The target is plasmid stabilization system protein ParE from Duganella sp. CF402.

Target sequence: MVPSGNGAPAKLVIHWSPQAKQALSDTLLRIDQQDPRTSRLVLQRLERVLAVLAVRPELGTQVSRTGFRRFFIPKTGHYIDYRILGDEILISKWRRLTRRRKN

Starting nanobody, numbered sequentially along the chain: QVQLVESGGGSVQAGGSLRLSCAASGTNTNFFAMGWFRQAPGKEREGVAALFRFSGNTYYADSVKGRFTVSLDNAKNTVYLQMNSLKPEDTALYYCAAARLYVGISLSPSDFDYWGQGTQVTVSA

In silico complex, binder last:
């Protein structure tokens, strides 16, 4: 018998909606065409956030009364929206942070 | 519009080696991941090994670590699986698979969009 967990907290399974998966994929391909090092870095930063959320899913900011949460992906100018559904996380959006108007 | 064609399967004795190949052809072979799954009779299809485009990472099932190596020839759009120290429990139909969209490092069949027909690997004691 192989021990599981080895003292680590349970991880939630992460799923992507079709729309969010497509949006992320489009972003990575567009950036990769200009600079493959940048596309790899964006993915690394996203996946580091996902690893954290898989064990601490409540860290995102609640952005609606319907249970959606938002988490900014550092240094990428993008955020994800997600929901916690039992033992799963559903990522519903991958979006670029829109610059707010000044003045 | 994408075809994946596996080759290299066959029969070997335990301890032997085989090298599987999977050539991708068709329109837009710009995959986010390519890899290998296998299915033994009466069992569910399981992920064996994969390469992930943007991270450059590889994935191996625990049962094959240290024995199998996945590699990619970008010029030929061909992924390989070198299988060494084969065991009878490696007997299965091996499938090449590719994903057009982002796939995390785990191997879920539902994330893969294109599948080959499979190539049989049989390892006798």
């Amino acid at each position: 018998m192989v021990p599981s967990g080895n003292g680590a907290p349970a991880k939630l399974v992460i799923h992507w909606s079709p729309q969010a998966k497509q949006a992320l994929s489009d972003t990575l391909l567009r950036i990769d065409q200009q600079d493959p090092r940048t596309s790899r870095l964006v993915l690394q930063r996203l996946e580091r956030v996902l690893a954290v959320l898989a064990v601490r899913p409540e860290l995102g900011t609640q952005v609606s009364r319907t249970g959606f949460r938002r988490f900014f992906i550092p240094k990428t100018g993008h955020y994800i929206d997600y929901r916690i559904l039992g033992d799963e996380i559903l990522i519903s959006k991958w979006r670029r942070l829109t610059r707010r108007r000044k003045n | 519009q994408v075809q994946l064609v596996e080759s290299g399967g066959g029969s070997v004795q335990a301890g032997g080696s085989l090298r599987l190949s999977c050539a991708a052809s068709g329109t837009n072979t710009n995959f986010f991941a390519m890899g290998w799954f296998r299915q033994a009779p009466g069992k569910e299809r399981e992920g064996v090994a994969a390469l992930f485009r943007f991270s450059g990472n590889t994935y191996y099932a625990d049962s094959v670590k240290g024995r199998f190596t996945v590699s990619l020839d970008n010029a030929k759009n061909t992924v390989y699986l070198q299988m060494n120290s084969l065991k009878p429990e490696d007997t299965a139909l091996y499938y090449c698979a590719a994903a057009r969209l982002y796939v995390g490092i785990s191997l879920s069949p539902s994330d893969f969009d294109y599948w080959g027909q499979g190539t049989q690997v049989t390892v006798s004691a």

All structures and binding effects described here are computed predictions rather than measurements.

## Trial 1: position 101

Changing binder leucine 101 to isoleucine greatly reduces predicted binding, so the starting design remains the reference. Leu101, in CDR3, rests against target Lys21 and Ser25, whereas the variant cannot be placed reliably. Isoleucine branches closer to the backbone, which may fit this helical surface poorly.

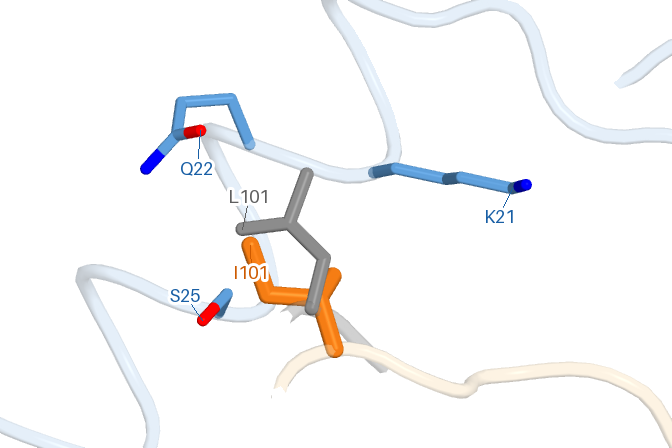
Leucine 101 (gray) to isoleucine (orange), with target Lys21, Gln22 and Ser25 in blue. Dashes in these pictures mark polar contacts in a single prediction; a bond that most other predictions lack is treated as absent in the text.

## Trial 2: position 32

With binder phenylalanine 32 changed to asparagine, predicted binding is much weaker. The CDR1 ring covers target Ser25, Leu28 and Leu29, and no dependable complex emerges without it. A small polar amide is probably a poor partner for these leucines.

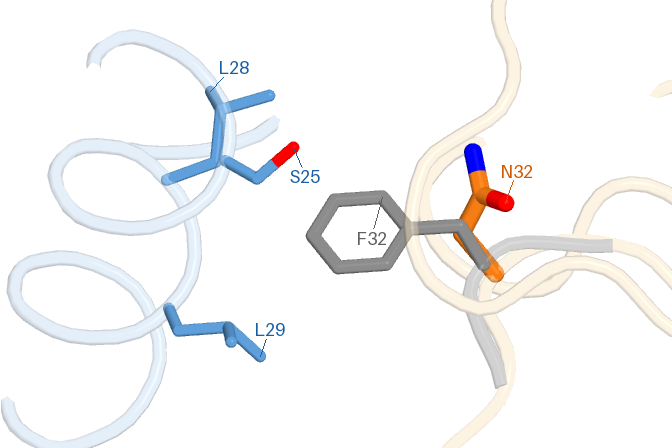
Phenylalanine 32 to asparagine, beside target Ser25, Leu28 and Leu29.

## Trial 3: position 53

Changing binder arginine 53 to histidine is predicted to be very harmful. Arg53, in CDR2, forms a salt bridge with target Asp32, while the variant's placement is uncertain. Histidine, shorter and mostly uncharged, is unlikely to preserve that pairing.

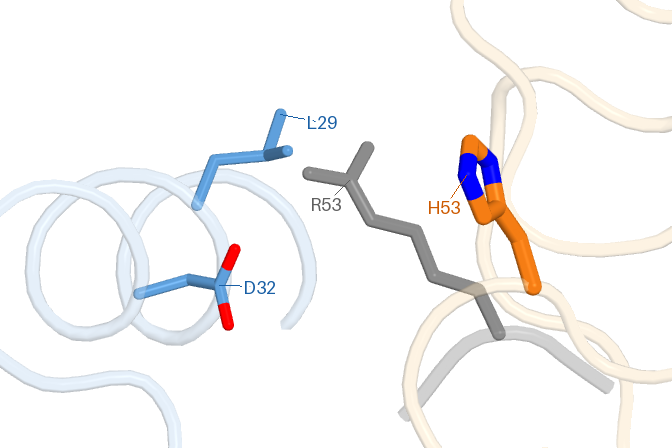
Arginine 53 to histidine, near target Leu29 and Asp32.

## Trial 4: position 54

The predicted effect of changing binder phenylalanine 54 to glycine is strongly negative. This CDR2 ring lies against target Leu28, Leu29 and Asp32. Glycine removes that packing surface and may loosen the loop, which could explain the variant's ill-defined position.

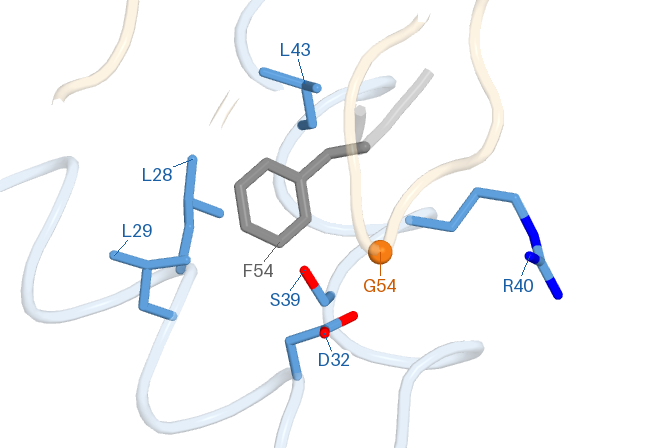
Phenylalanine 54 to glycine, with target Leu28, Leu29 and Asp32.

## Trial 5: positions 32, 55 and 102

The binder changes are phenylalanine 32 to tryptophan, serine 55 to asparagine and tyrosine 102 to lysine. Predicted binding is sharply reduced. In the reference, binder Phe32 covers target Leu28 and Leu29, and binder Ser55 grazes target Leu43. Tyr102 of CDR3 contacts target Trp16, Leu24 and Leu43, with a hydrogen bond to Glu47 and a backbone hydrogen bond to Ser25. Lysine may suit those hydrophobic neighbours badly, but the variant's contacts are unresolved and no change is isolated.

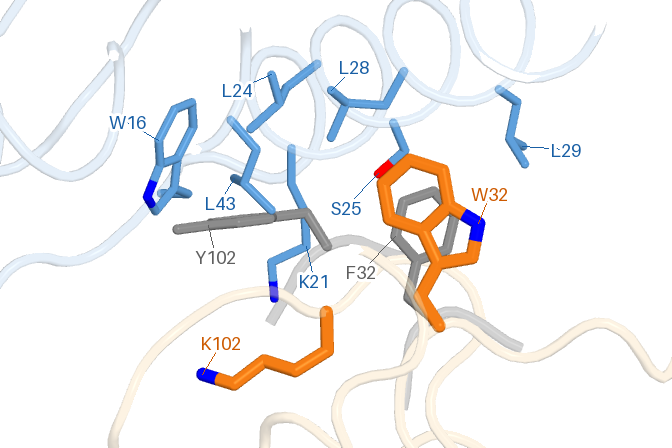
Tyrosine 102 to lysine and phenylalanine 32 to tryptophan, with target Trp16, Leu24 and Leu28.

## Trial 6: positions 32, 54 and 104

A nanobody combining phenylalanine 32 to histidine, phenylalanine 54 to tyrosine and glycine 104 to arginine is predicted to bind far more weakly. It adopts no convincing orientation. Both original rings touch target Leu28 and Leu29, while Gly104 in CDR3 makes no stable contact. Added polarity beside the leucines or added bulk in CDR3 could be responsible.

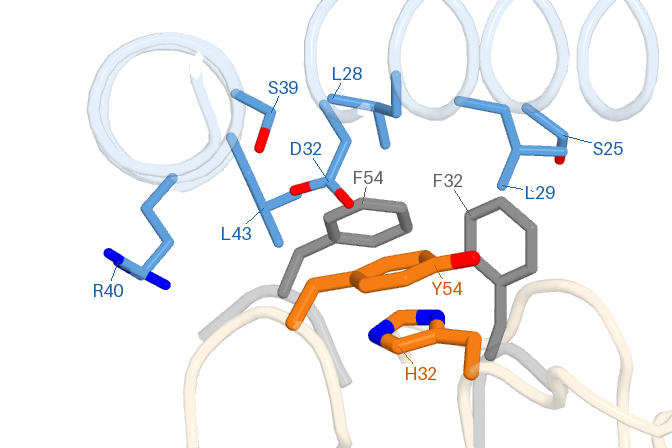
Phenylalanine 54 to tyrosine and phenylalanine 32 to histidine, near target Leu28, Leu29 and Asp32.

## Trial 7: position 54

Predicted binding is much weaker when binder phenylalanine 54 becomes leucine. Packing against target Leu28, Leu29 and Asp32 gives way to an uncertain arrangement. Hydrophobic character alone appears insufficient, so the ring's size or flatness may matter.

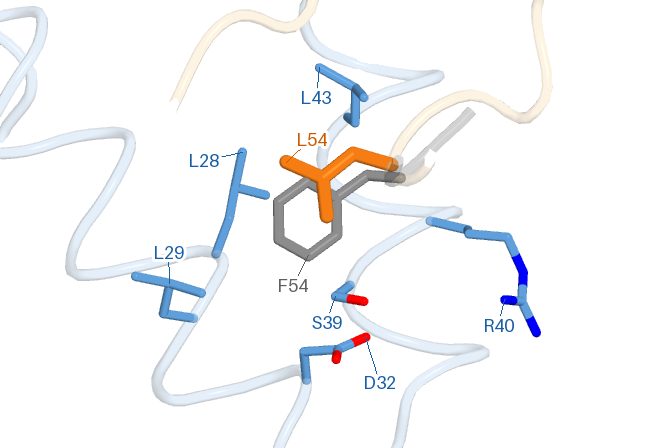
Phenylalanine 54 to leucine, beside target Leu28, Leu29 and Asp32.

## Trial 8: position 55

Changing binder serine 55 to glutamate has a large negative predicted effect. Ser55, in CDR2, only brushes target Leu43, and the variant has no reliable placement. That slight contact does not explain the loss, although a longer, charged side chain may be hard to accommodate.

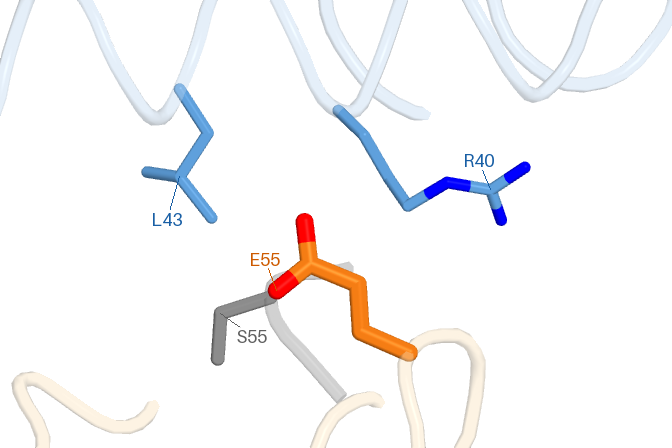
Serine 55 to glutamate, near target Arg40 and Leu43.

## Trial 9: position 32

Changing binder phenylalanine 32 to valine greatly reduces predicted binding. Valine keeps none of the ring's steady contacts with target Ser25, Leu28 and Leu29, and binder Leu101 also loses target Ser25. Although hydrophobic, valine is probably too short to reach this patch.

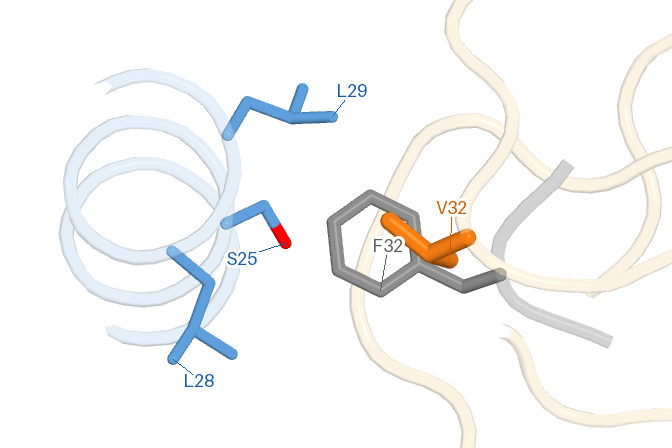
Phenylalanine 32 to valine, with target Ser25, Leu28 and Leu29.

## Trial 10: positions 28, 32 and 101

This trial changes binder asparagine 28 to aspartate, phenylalanine 32 to leucine and leucine 101 to glutamine. Predicted binding is improved, and all three changes enter the new reference. Binder Leu32 retains the packing against target Ser25, Leu28 and Leu29, suggesting that it has the reach valine lacks. Binder Gln101 still contacts target Lys21 and Ser25 and adds a hydrogen bond to Gln22. Position 28, in CDR1, has no lasting contact before or after.

The nanobody also shifts: its Phe52 meets target Leu43, its Ser55 meets target Ser39 and Arg40, and its Phe54 leaves target Leu28 and Leu29. The hydrogen bond and the shift may both contribute, but no single change can be credited.

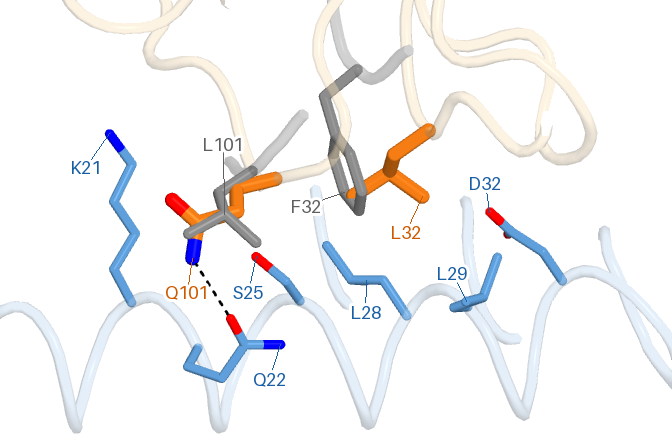
Phenylalanine 32 to leucine and leucine 101 to glutamine, with target Lys21, Gln22, Ser25 and Leu28.

## Trial 11: positions 32, 57 and 102

Together, the binder changes leucine 32 to arginine, asparagine 57 to aspartate and tyrosine 102 to tryptophan are predicted to be very harmful. In the reference, Asn57 of CDR2 touches target Arg40 and Leu43 and hydrogen bonds to the Arg40 backbone, while binder Tyr102 now also reaches target Leu28 and Leu46. The variant yields no trustworthy complex. Possible causes are arginine's charge beside target leucines, aspartate's lack of a side-chain hydrogen bond donor, and tryptophan's bulk.

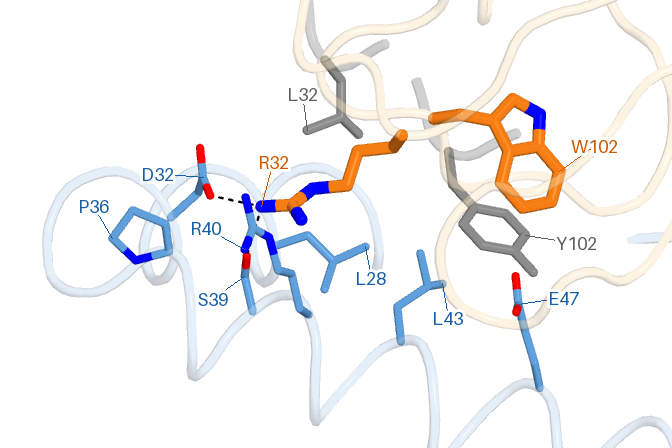
Tyrosine 102 to tryptophan and leucine 32 to arginine, with target Leu28, Leu43 and Glu47.

## Trial 12: positions 30, 54 and 57

After changing binder asparagine 30 to serine, phenylalanine 54 to leucine and asparagine 57 to serine, predicted binding is far weaker. Position 30, in CDR1, makes no steady contact either way. Binder Leu54 keeps target Asp32 and gains Leu28, but binder Ser57 loses target Arg40 and Leu43. Binder Leu32, Phe52 and Ser55 also lose target Leu28, Leu43 and Ser39, respectively. A looser CDR2 fit is a plausible joint effect.

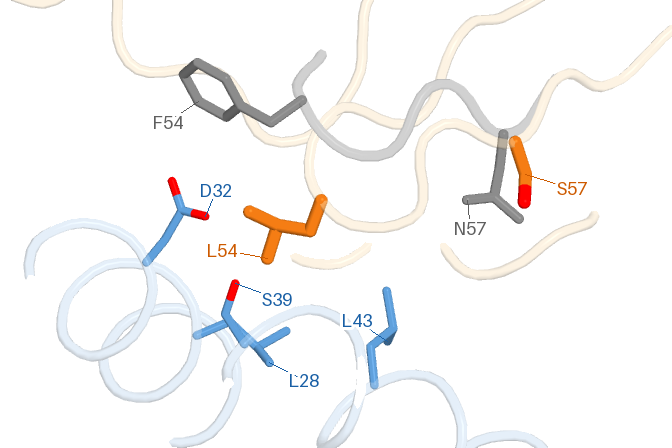
Phenylalanine 54 to leucine and asparagine 57 to serine, near target Leu28, Asp32 and Leu43.

## Trial 13: position 52

With phenylalanine 52 changed to tyrosine, the nanobody is predicted to bind more tightly and becomes the reference. Either ring at this CDR2 position contacts target Leu43. Binder Leu32 now touches target Asp32, and binder Phe54 gains a backbone hydrogen bond to that residue and packing against target Gln33. Binder Asn57 loses its hydrogen bond to target Arg40. The added hydroxyl has no evident target partner, so it may act by adjusting neighbouring residues.

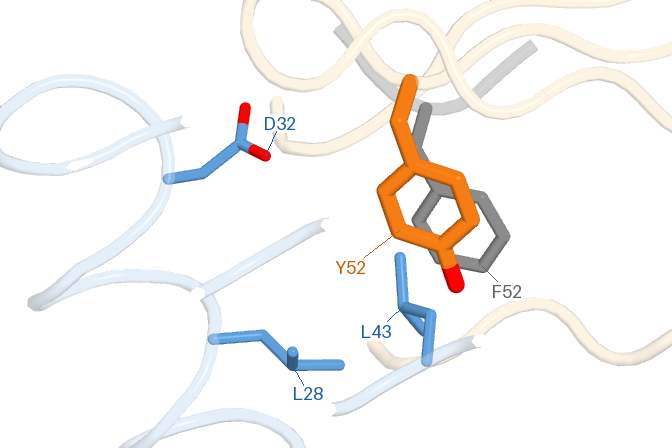
Phenylalanine 52 to tyrosine, with target Leu28, Asp32 and Leu43.

## Trial 14: position 55

Changing binder serine 55 to tyrosine sharply reduces predicted binding. In the reference, Ser55 has backbone hydrogen bonds with target Asp32 and Arg40, a further hydrogen bond to Asp32, and packing against Ser39 and Arg40. The variant cannot be positioned with confidence, probably because a ring crowds this close polar site.

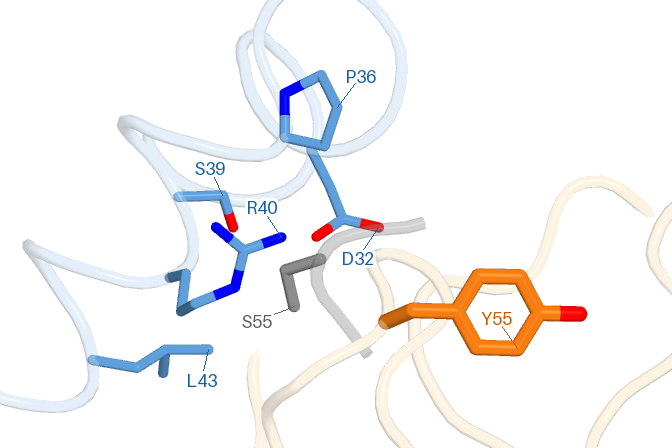
Serine 55 to tyrosine, among target Asp32, Ser39 and Arg40.

## Trial 15: positions 30, 55 and 102

The binder changes are asparagine 30 to tyrosine, serine 55 to tyrosine and tyrosine 102 to glycine. The predicted effect is strongly negative, and the variant's contacts are uncertain. Binder Asn30 merely skims target Leu29, whereas removing the binder's Tyr102 ring would leave a broad hydrophobic patch uncovered. However, tyrosine at position 55 could account for a large loss by itself, as in trial 14.

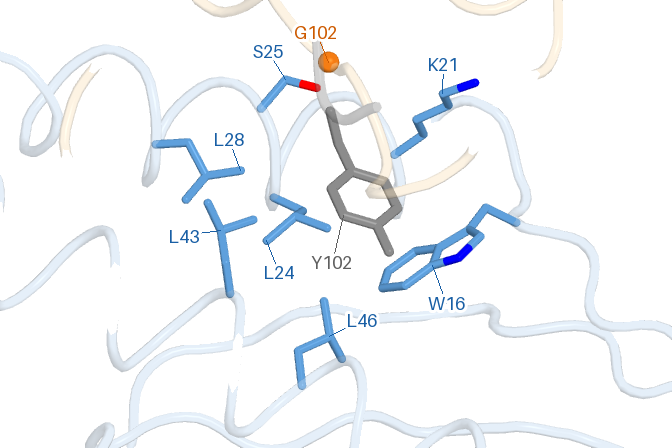
Tyrosine 102 to glycine, with target Trp16, Leu24, Leu28, Leu43 and Leu46.

## Trial 16: position 55

When binder serine 55 changes to asparagine, predicted binding is much weaker. No well-defined arrangement replaces serine's hydrogen bonds with target Asp32 and Arg40. Because asparagine can also hydrogen bond, size and geometry seem to matter beyond polarity.

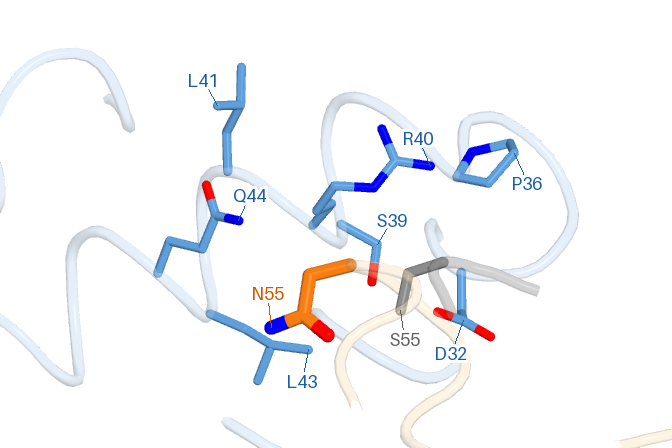
Serine 55 to asparagine, near target Asp32, Ser39 and Arg40.

## Trial 17: positions 53, 100 and 111

Changing binder arginine 53 to serine, arginine 100 to asparagine and aspartate 111 to leucine greatly reduces predicted binding. In the reference, binder Arg53 only lightly touches target Asp32, and Arg100 of CDR3 grazes target Ser25 and Leu29. Asp111, also in CDR3, forms a salt bridge with target Lys21 that leucine cannot make. Its loss is a plausible cause, but the changes are not separated and the variant's placement is unreliable.

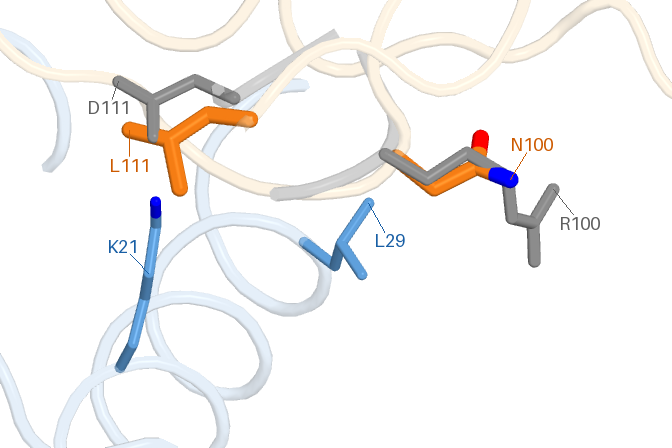
Aspartate 111 to leucine and arginine 100 to asparagine, with target Lys21 and Leu29.

## Final design and target preferences

The best design comes from trial 13 and carries asparagine 28 to aspartate, phenylalanine 32 to leucine, phenylalanine 52 to tyrosine and leucine 101 to glutamine. It is predicted to bind far more tightly than the starting nanobody, through a confidently modelled interface.

Final sequence: QVQLVESGGGSVQAGGSLRLSCAASGTDTNFLAMGWFRQAPGKEREGVAALYRFSGNTYYADSVKGRFTVSLDNAKNTVYLQMNSLKPEDTALYYCAAARQYVGISLSPSDFDYWGQGTQVTVSA

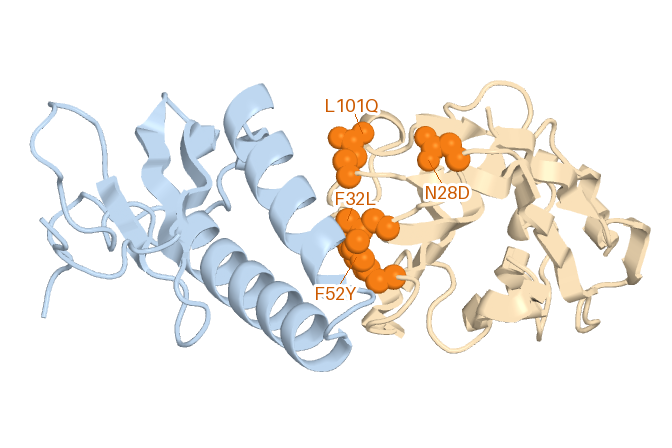
The final complex, with the target pale blue, the binder pale orange and side chains that differ from the start as orange spheres.

The predictions favor hydrophobic packing against the target's helices, supported by polar contacts. Binder Tyr102 lays its ring against target Trp16, Leu24, Leu28, Leu43 and Leu46 and hydrogen bonds with Ser25 and Glu47. Binder position 32 suits a hydrophobic side chain long enough to reach target Leu28 and Leu29. In CDR2, they favor tyrosine at 52 against target Leu43, phenylalanine at 54 against target Asp32 and Gln33, and a small serine at 55 bonded to target Asp32 and Arg40. Binder Asn57, beside target Arg40 and Leu43, and binder Asp111, paired with target Lys21, appear worth keeping, although neither is changed alone.

In the binder, the predictions disfavor asparagine or valine at 32, loss of the ring at 54, and larger side chains at 55. At least in the starting design, they also disfavor histidine at 53 and isoleucine at 101.